User: Which surface of the GSKIP domain-containing protein from Russulaceae does this antibody Fv cover?

Target: MNQVAEFYRRELEQALKEQAFGISRSELIRSDEHEAEATITLLEGNTINVVLSSAGHKVLDQEIFYETLDDLLSSTSPAYAAKRVETLMARLQGLADEKGS

Starting Fv: VH: EVQLQESGPSLVKPSQTLSLTCSVTGDVDIYDYWSWIRKFPGNKLEYMGYIDYDDDTIYHPSLKSRISITRDTSKNQHYLQLSSVTTEDTATYYCANHNNGYWGEGTLVTVSA VL: DIVLTQSPATLSVTPGDSVSLSCRASQSISILLHWYQQKSHESPRLLIKYAEYSNSGIPSRFSGSGSGTDFTLSINSVETEDFGMYFCQQDYSTPYTFGGGTKLEIK

Modelled complex:
Amino acid sequence: MNQVAEFYRRELEQALKEQAFGISRSELIRSDEHEAEATITLLEGNTINVVLSSAGHKVLDQEIFYETLDDLLSSTSPAYAAKRVETLMARLQGLADEKGS
Amino acid sequence: EVQLQESGPSLVKPSQTLSLTCSVTGDVDIYDYWSWIRKFPGNKLEYMGYIDYDDDTIYHPSLKSRISITRDTSKNQHYLQLSSVTTEDTATYYCANHNNGYWGEGTLVTVSA
Amino acid sequence: DIVLTQSPATLSVTPGDSVSLSCRASQSISILLHWYQQKSHESPRLLIKYAEYSNSGIPSRFSGSGSGTDFTLSINSVETEDFGMYFCQQDYSTPYTFGGGTKLEIK
Repeated sequence: MNQVAEFYRRELEQALKEQAFGISRSELIRSDEHEAEATITLLEGNTINVVLSSAGHKVLDQEIFYETLDDLLSSTSPAYAAKRVETLMARLQGLADEKGS
Repeated sequence: EVQLQESGPSLVKPSQTLSLTCSVTGDVDIYDYWSWIRKFPGNKLEYMGYIDYDDDTIYHPSLKSRISITRDTSKNQHYLQLSSVTTEDTATYYCANHNNGYWGEGTLVTVSA
Repeated sequence: DIVLTQSPATLSVTPGDSVSLSCRASQSISILLHWYQQKSHESPRLLIKYAEYSNSGIPSRFSGSGSGTDFTLSINSVETEDFGMYFCQQDYSTPYTFGGGTKLEIK
């Protein structure tokens, strides 16, 4: 029962960590057994609120749900979309350079 | 806002290892990327590489065999080591926050016999 | 490596003039182009990020435009504190690269 209460918090925190390359800053501001909410400062400089629930990710006060946070950010932030491609290529190059490090 | 400050020797002999420290203060984000850039005589800038929040590094291919970027999050410091230096490594060295574009003041390192 | 070509190399102007600085990439870099200012004896300062977005605290007389291969930094009504070096930088593909710079100087 306590694990259900932490599920959305943990999932949103992990998703935010994975998206750090493509956002300026984030802060989880609330969570319960049904949802978690965070503020995200976009690379463009503006701030959005994102809610994760069983329905997926959404921008607060919008009706569209996304399966993943990266889909939400790709639709919301042109700088994120451009940077995501760069970051994937850089991570692939880093793995090749380390040769199994 | 963050403030960055480079420290280390200003004179290094050829074939030695150049070691620099970047000390970071202010509102540090634990997910930021930390980079080293150098400016050669003649105003040419070279992005040497970065270290991310998972300690993954990306290095300029020409430096890959002799560069190391590391960090100590408990001290808010990151470090540059460049081995086997030559006079062509003479430059002003900057550390920077890649995400937000803050740079340190820079430190001139001269490589000479 | 992606080459960024800045022009002109030197731009001499009178305070109050409006100017444009060019940065051309050797291949498309989307909007992953950033503009820095470096005055004598100072560290570089980020002016414009992602081609067109002003960094926090940057005067509104600075603006950026472009995508793909051609990018422009515009300064409306140059002020005396604006003289110095201007660099573009790409983070589309490693190794990340800088342009050779444009020197903005008083006429």

Expert: The heavy chain covers a helix, loop and strand running from K17 to R25. The light chain covers the L43–E44 loop and the helical stretch from P78 to E86. Target residues have no prefix, antibody residues carry H: or L:, and numbering is sequential along each chain. All structures and binding effects here come from computation, not measurement.

User: With the starting Fv as the parent, what do L:K49T and L:Y50W do?

Expert: They are predicted to be very harmful. In the parent, L:Y50 in CDR-L2 rests against L43 and A79, while framework residue L:K49 grazes L43. The variant cannot be placed reliably, so its contacts are unknown.

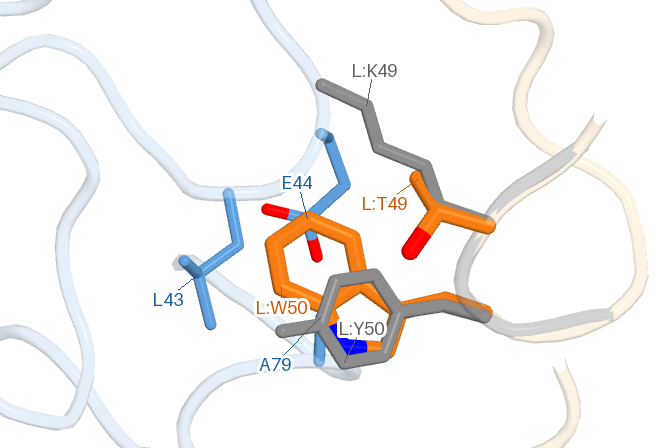
L:Y50W and L:K49T are overlaid on the parent's pose near L43, E44 and A79, with old side chains gray, new ones orange and target residues blue. Each close-up shows one of several predicted models, with close polar atoms joined by dashes; some don't hold up in repeat predictions, and the text doesn't count them.

User: What about H:D27T with H:Y33D?

Expert: By the model, this variant is far less likely to bind, and it has no dependable pose. CDR-H1 gives up both the carboxylate that pairs with R25 and the ring that lies against F21. Either loss could be responsible.

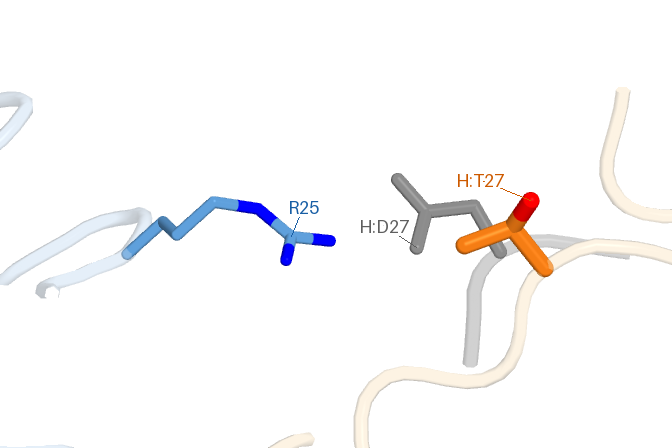
H:D27T is overlaid on the parent's pose beside R25.

User: And L:Y50W with L:T94Y?

Expert: The pair is predicted to be very harmful, leaving the pose uncertain. L:T94 in CDR-L3 only brushes E86 in the parent. Both variants with L:Y50W fare badly, suggesting that the larger indole fits poorly against L43 and A79, though neither isolates it.

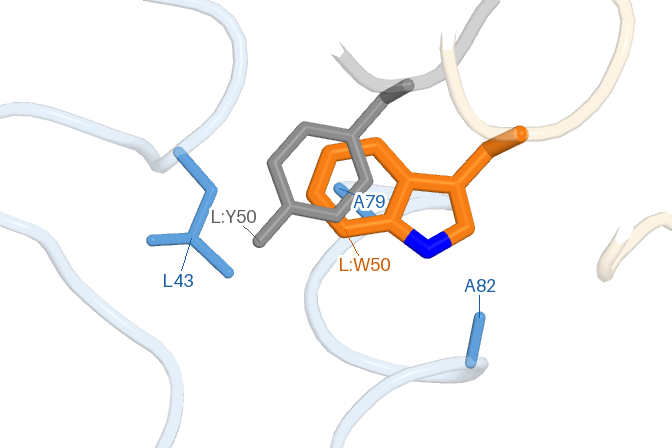
L:Y50W is shown with L43, A79 and A82.

User: How do H:D29N and H:N99T fare?

Expert: They are predicted to be helpful, and this variant becomes the parent. H:D29 in CDR-H1 hardly reaches S24 and R25, whereas asparagine hydrogen-bonds to the S24 backbone, plausibly because its amide can act as a donor. In CDR-H3, H:N99T trades faint contact with A20 for faint contact with I23, S24 and L43. Either mutation may contribute.

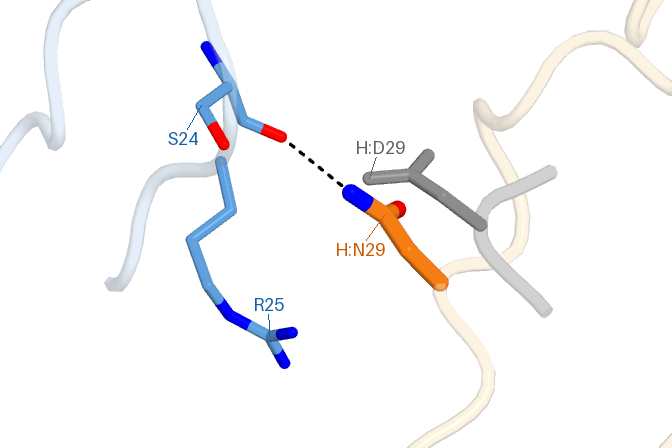
H:D29N is shown beside S24 and R25.

User: What happens with H:D27Q, L:S30Y and L:I31W?

Expert: Binding becomes much less likely by the model, and no clear pose emerges. Glutamine lacks the charge that pairs H:D27 with R25. In the parent's CDR-L1, L:I31 sits against P78 and A79 and L:S30 skims A82, so large rings might crowd that helix.

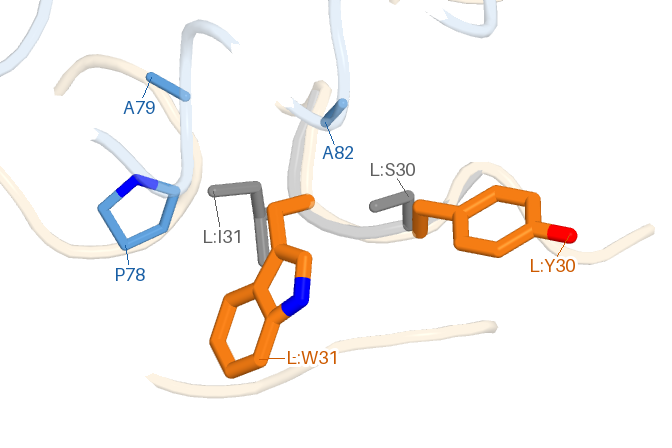
L:I31W and L:S30Y are overlaid on the parent's pose near P78, A79 and A82.

User: What about H:D27E with L:D91S?

Expert: The predicted effect is very harmful. Glutamate keeps the charge of H:D27 but makes no lasting target contact, suggesting that length matters too. L:D91 in CDR-L3 holds K83 through a salt bridge and a backbone hydrogen bond, while serine merely grazes E86. The parent's hydrogen bond from H:N100 to S24 also disappears.

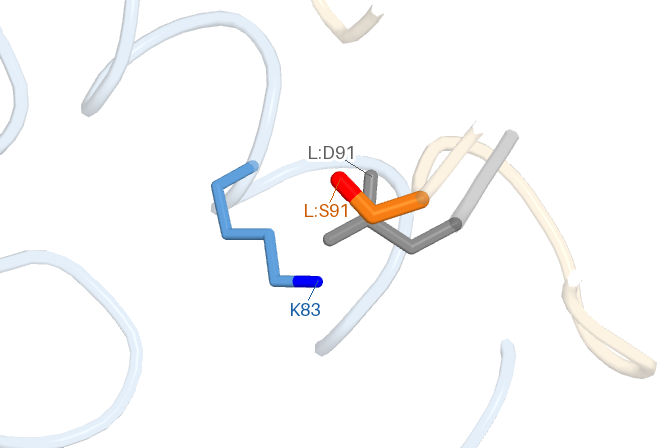
L:D91S is shown with K83.

User: And L:K49Y, L:Y50V and L:D91Q together?

Expert: The model makes this variant far less likely to bind and cannot settle its position. The mutations remove the lysine that hydrogen-bonds to the L43 backbone, the ring covering L43 and A79, and the charge facing K83. Their effects cannot be separated.

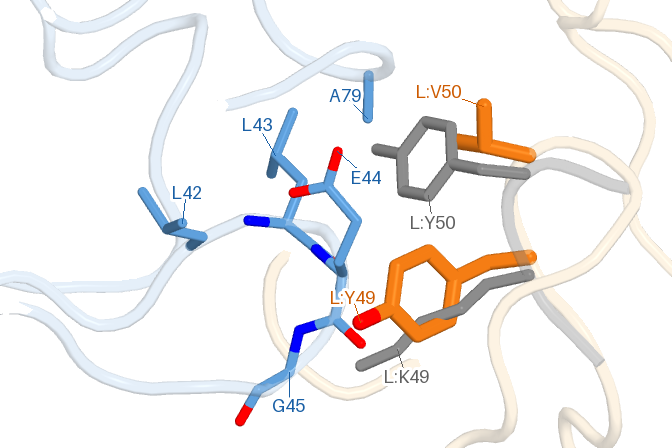
L:K49Y and L:Y50V are overlaid on the parent's pose near L43, E44 and A79.

User: What do L:I31W and L:D91Y do?

Expert: They are predicted to be very harmful. Bulky aromatics replace both the compact side chain on P78 and A79 and the acid paired with K83. Crowding and lost charge are plausible causes, but there is no trustworthy pose to check.

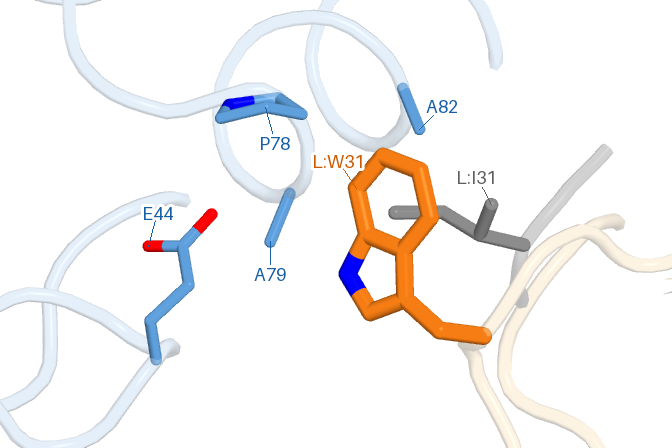
L:I31W is shown with E44, P78, A79 and A82.

User: How about L:S30A with L:K49R?

Expert: This variant is less likely to bind, by the model. Alanine skims A82 as serine does, and arginine keeps the hydrogen bond to the L43 backbone. The contacts do not explain the decline.

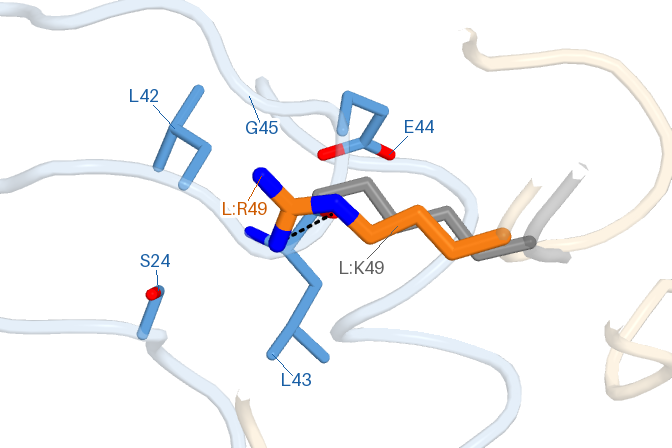
L:K49R is shown near S24, L43 and E44.

User: And L:D91Y with L:Y96F?

Expert: Together they are very harmful in the prediction. L:Y91 retains the backbone hydrogen bond to K83 but cannot form the salt bridge. Also in CDR-L3, L:Y96 loses its hydroxyl and its hydrogen bond to E86, leaving phenylalanine in light contact with K83 and E86. This charged patch appears to prefer polar partners.

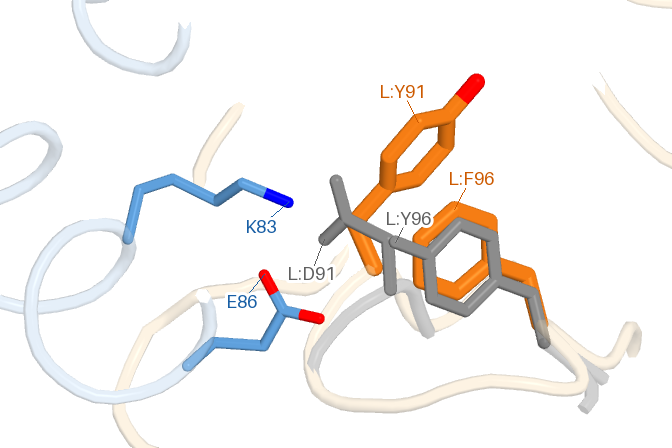
L:D91Y and L:Y96F are shown with K83 and E86.

User: What comes of H:N29Y and H:I30K?

Expert: The variant is more likely to bind, by the model, and becomes the parent. H:Y29 gives up the bond to the S24 backbone but lies against R25 and hydrogen-bonds to S26. Where H:I30 has no stable contact, lysine forms a salt bridge with E13. In CDR-H2, H:Y53 gains packing against K17 and a hydrogen bond to its backbone, and H:D54 gains a salt bridge with K17. The benefit may be spread across these contacts.

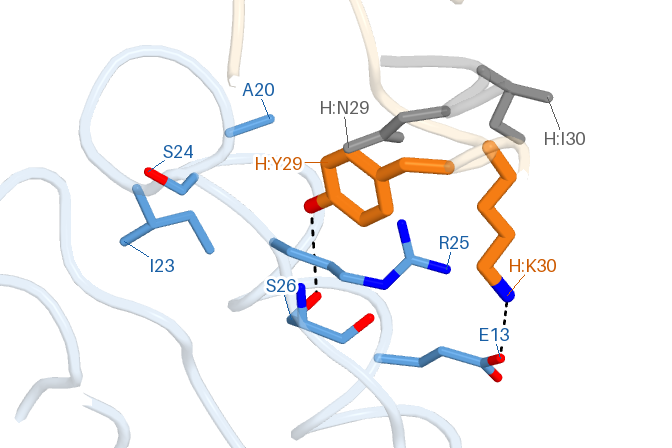
H:N29Y and H:I30K are shown with E13, S24, R25 and S26.

User: What about H:Y29I with L:Y50E?

Expert: They are predicted to be very harmful, with no reliable pose. Isoleucine lacks the ring and hydroxyl that H:Y29 offers R25 and S26. Glutamate would put a charge against nonpolar L43 and A79, probably a poor match.

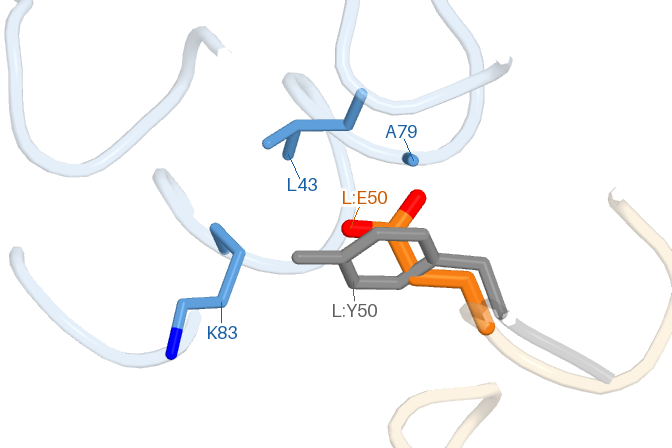
L:Y50E is overlaid on the parent's pose near L43, A79 and K83.

User: And H:Y29N with H:T99N?

Expert: Restoring these asparagines is predicted to be harmful. H:N29 still leans on R25 but lacks the S26 hydrogen bond, and H:N99 only grazes I23, whereas threonine sits against S24. H:N100 regains a hydrogen bond to S24 that the parent lacks, apparently without making up the difference.

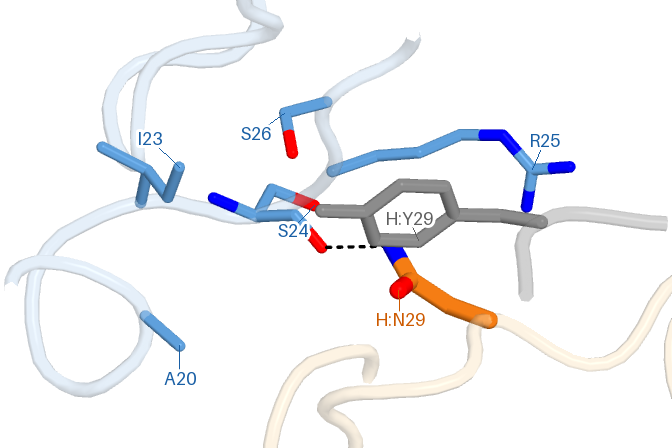
H:Y29N is shown with S24, R25 and S26.

User: How do H:D32A, H:D52T and L:Y92F fare?

Expert: They are predicted to be helpful and are carried forward. Neither H:32 in CDR-H1 nor H:52 in CDR-H2 keeps contact with the target, before or after, and L:92 in CDR-L3 brushes E86 with either ring. The gains lie elsewhere: H:Y29 settles against S24, H:N100 hydrogen-bonds to the S24 backbone, and L:Y96 hydrogen-bonds to K83. The loops may shift, but the direct contacts do not explain the result.

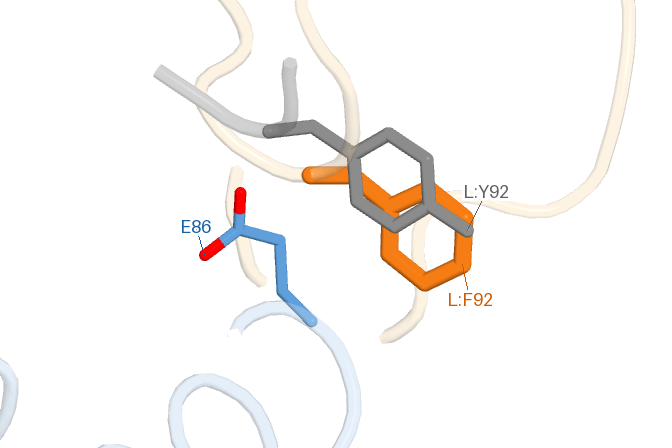
L:Y92F is shown beside E86.

User: What happens with H:D27Y, L:L32I and L:Y53H?

Expert: By the model, this variant is less likely to bind than the parent. H:D27 holds R25 through a salt bridge and a backbone hydrogen bond, whereas uncharged tyrosine only skims it. Isoleucine in CDR-L1 still rests against A82 and K83, and histidine in CDR-L2 still lies against E44, but L:Y96 loses its hydrogen bond to K83. The lost polar contacts are a plausible cause, though no mutation is isolated.

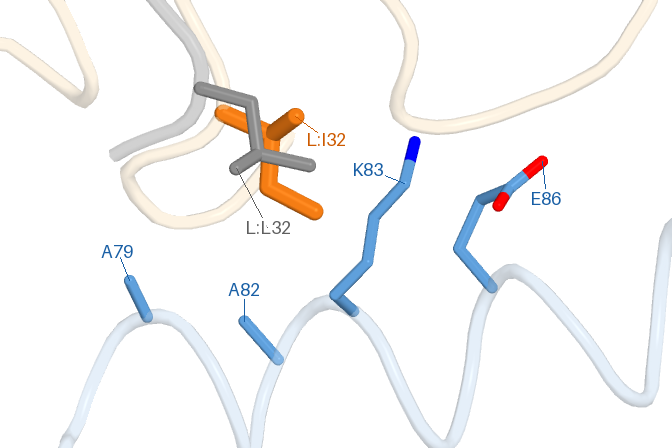
L:L32I is shown with A79, A82, K83 and E86.

User: Which design is best overall?

Expert: The best is the current parent, which by the model is far more likely to bind than the starting Fv and has a confidently predicted interface. It carries H:D29Y, H:I30K, H:D32A, H:D52T, H:N99T and L:Y92F.

Final Fv: VH: EVQLQESGPSLVKPSQTLSLTCSVTGDVYKYAYWSWIRKFPGNKLEYMGYITYDDDTIYHPSLKSRISITRDTSKNQHYLQLSSVTTEDTATYYCANHTNGYWGEGTLVTVSA VL: DIVLTQSPATLSVTPGDSVSLSCRASQSISILLHWYQQKSHESPRLLIKYAEYSNSGIPSRFSGSGSGTDFTLSINSVETEDFGMYFCQQDFSTPYTFGGGTKLEIK

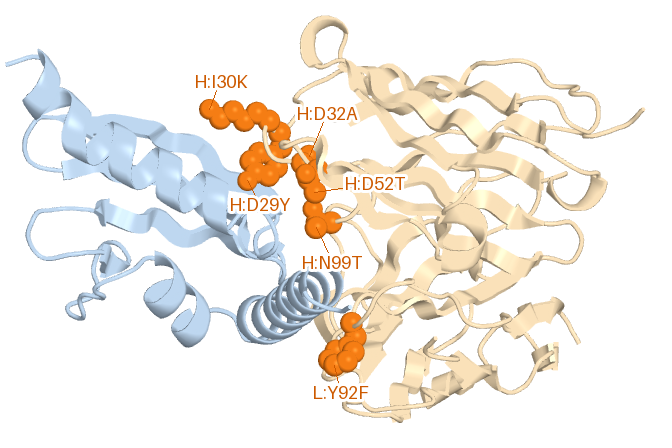
The whole final complex is shown with the target pale blue, the binder pale orange and side chains that differ from the start as orange spheres.

User: What does this target want from a binder?

Expert: The predictions favor matched charges: short acids at H:27 for R25 and L:91 for K83, lysine at H:30 for E13, and aspartate at H:54 for K17. Around these, they favor tyrosines at H:29 on the S24–S26 strand, H:31 and H:53 on K17 and A20, H:33 on F21, L:50 on L43 and A79, and L:53 on E44. Aliphatic L:I31 and L:L32 cover the helix from P78 to K83, while H:N100 and L:Y96 supply hydrogen bonds.

Because every variant combines mutations, preferences at single positions are inferences. With that caution, the predictions argue against replacing H:D27 or L:D91, putting tryptophan at L:31, or exchanging L:Y50 for a larger, smaller or charged side chain.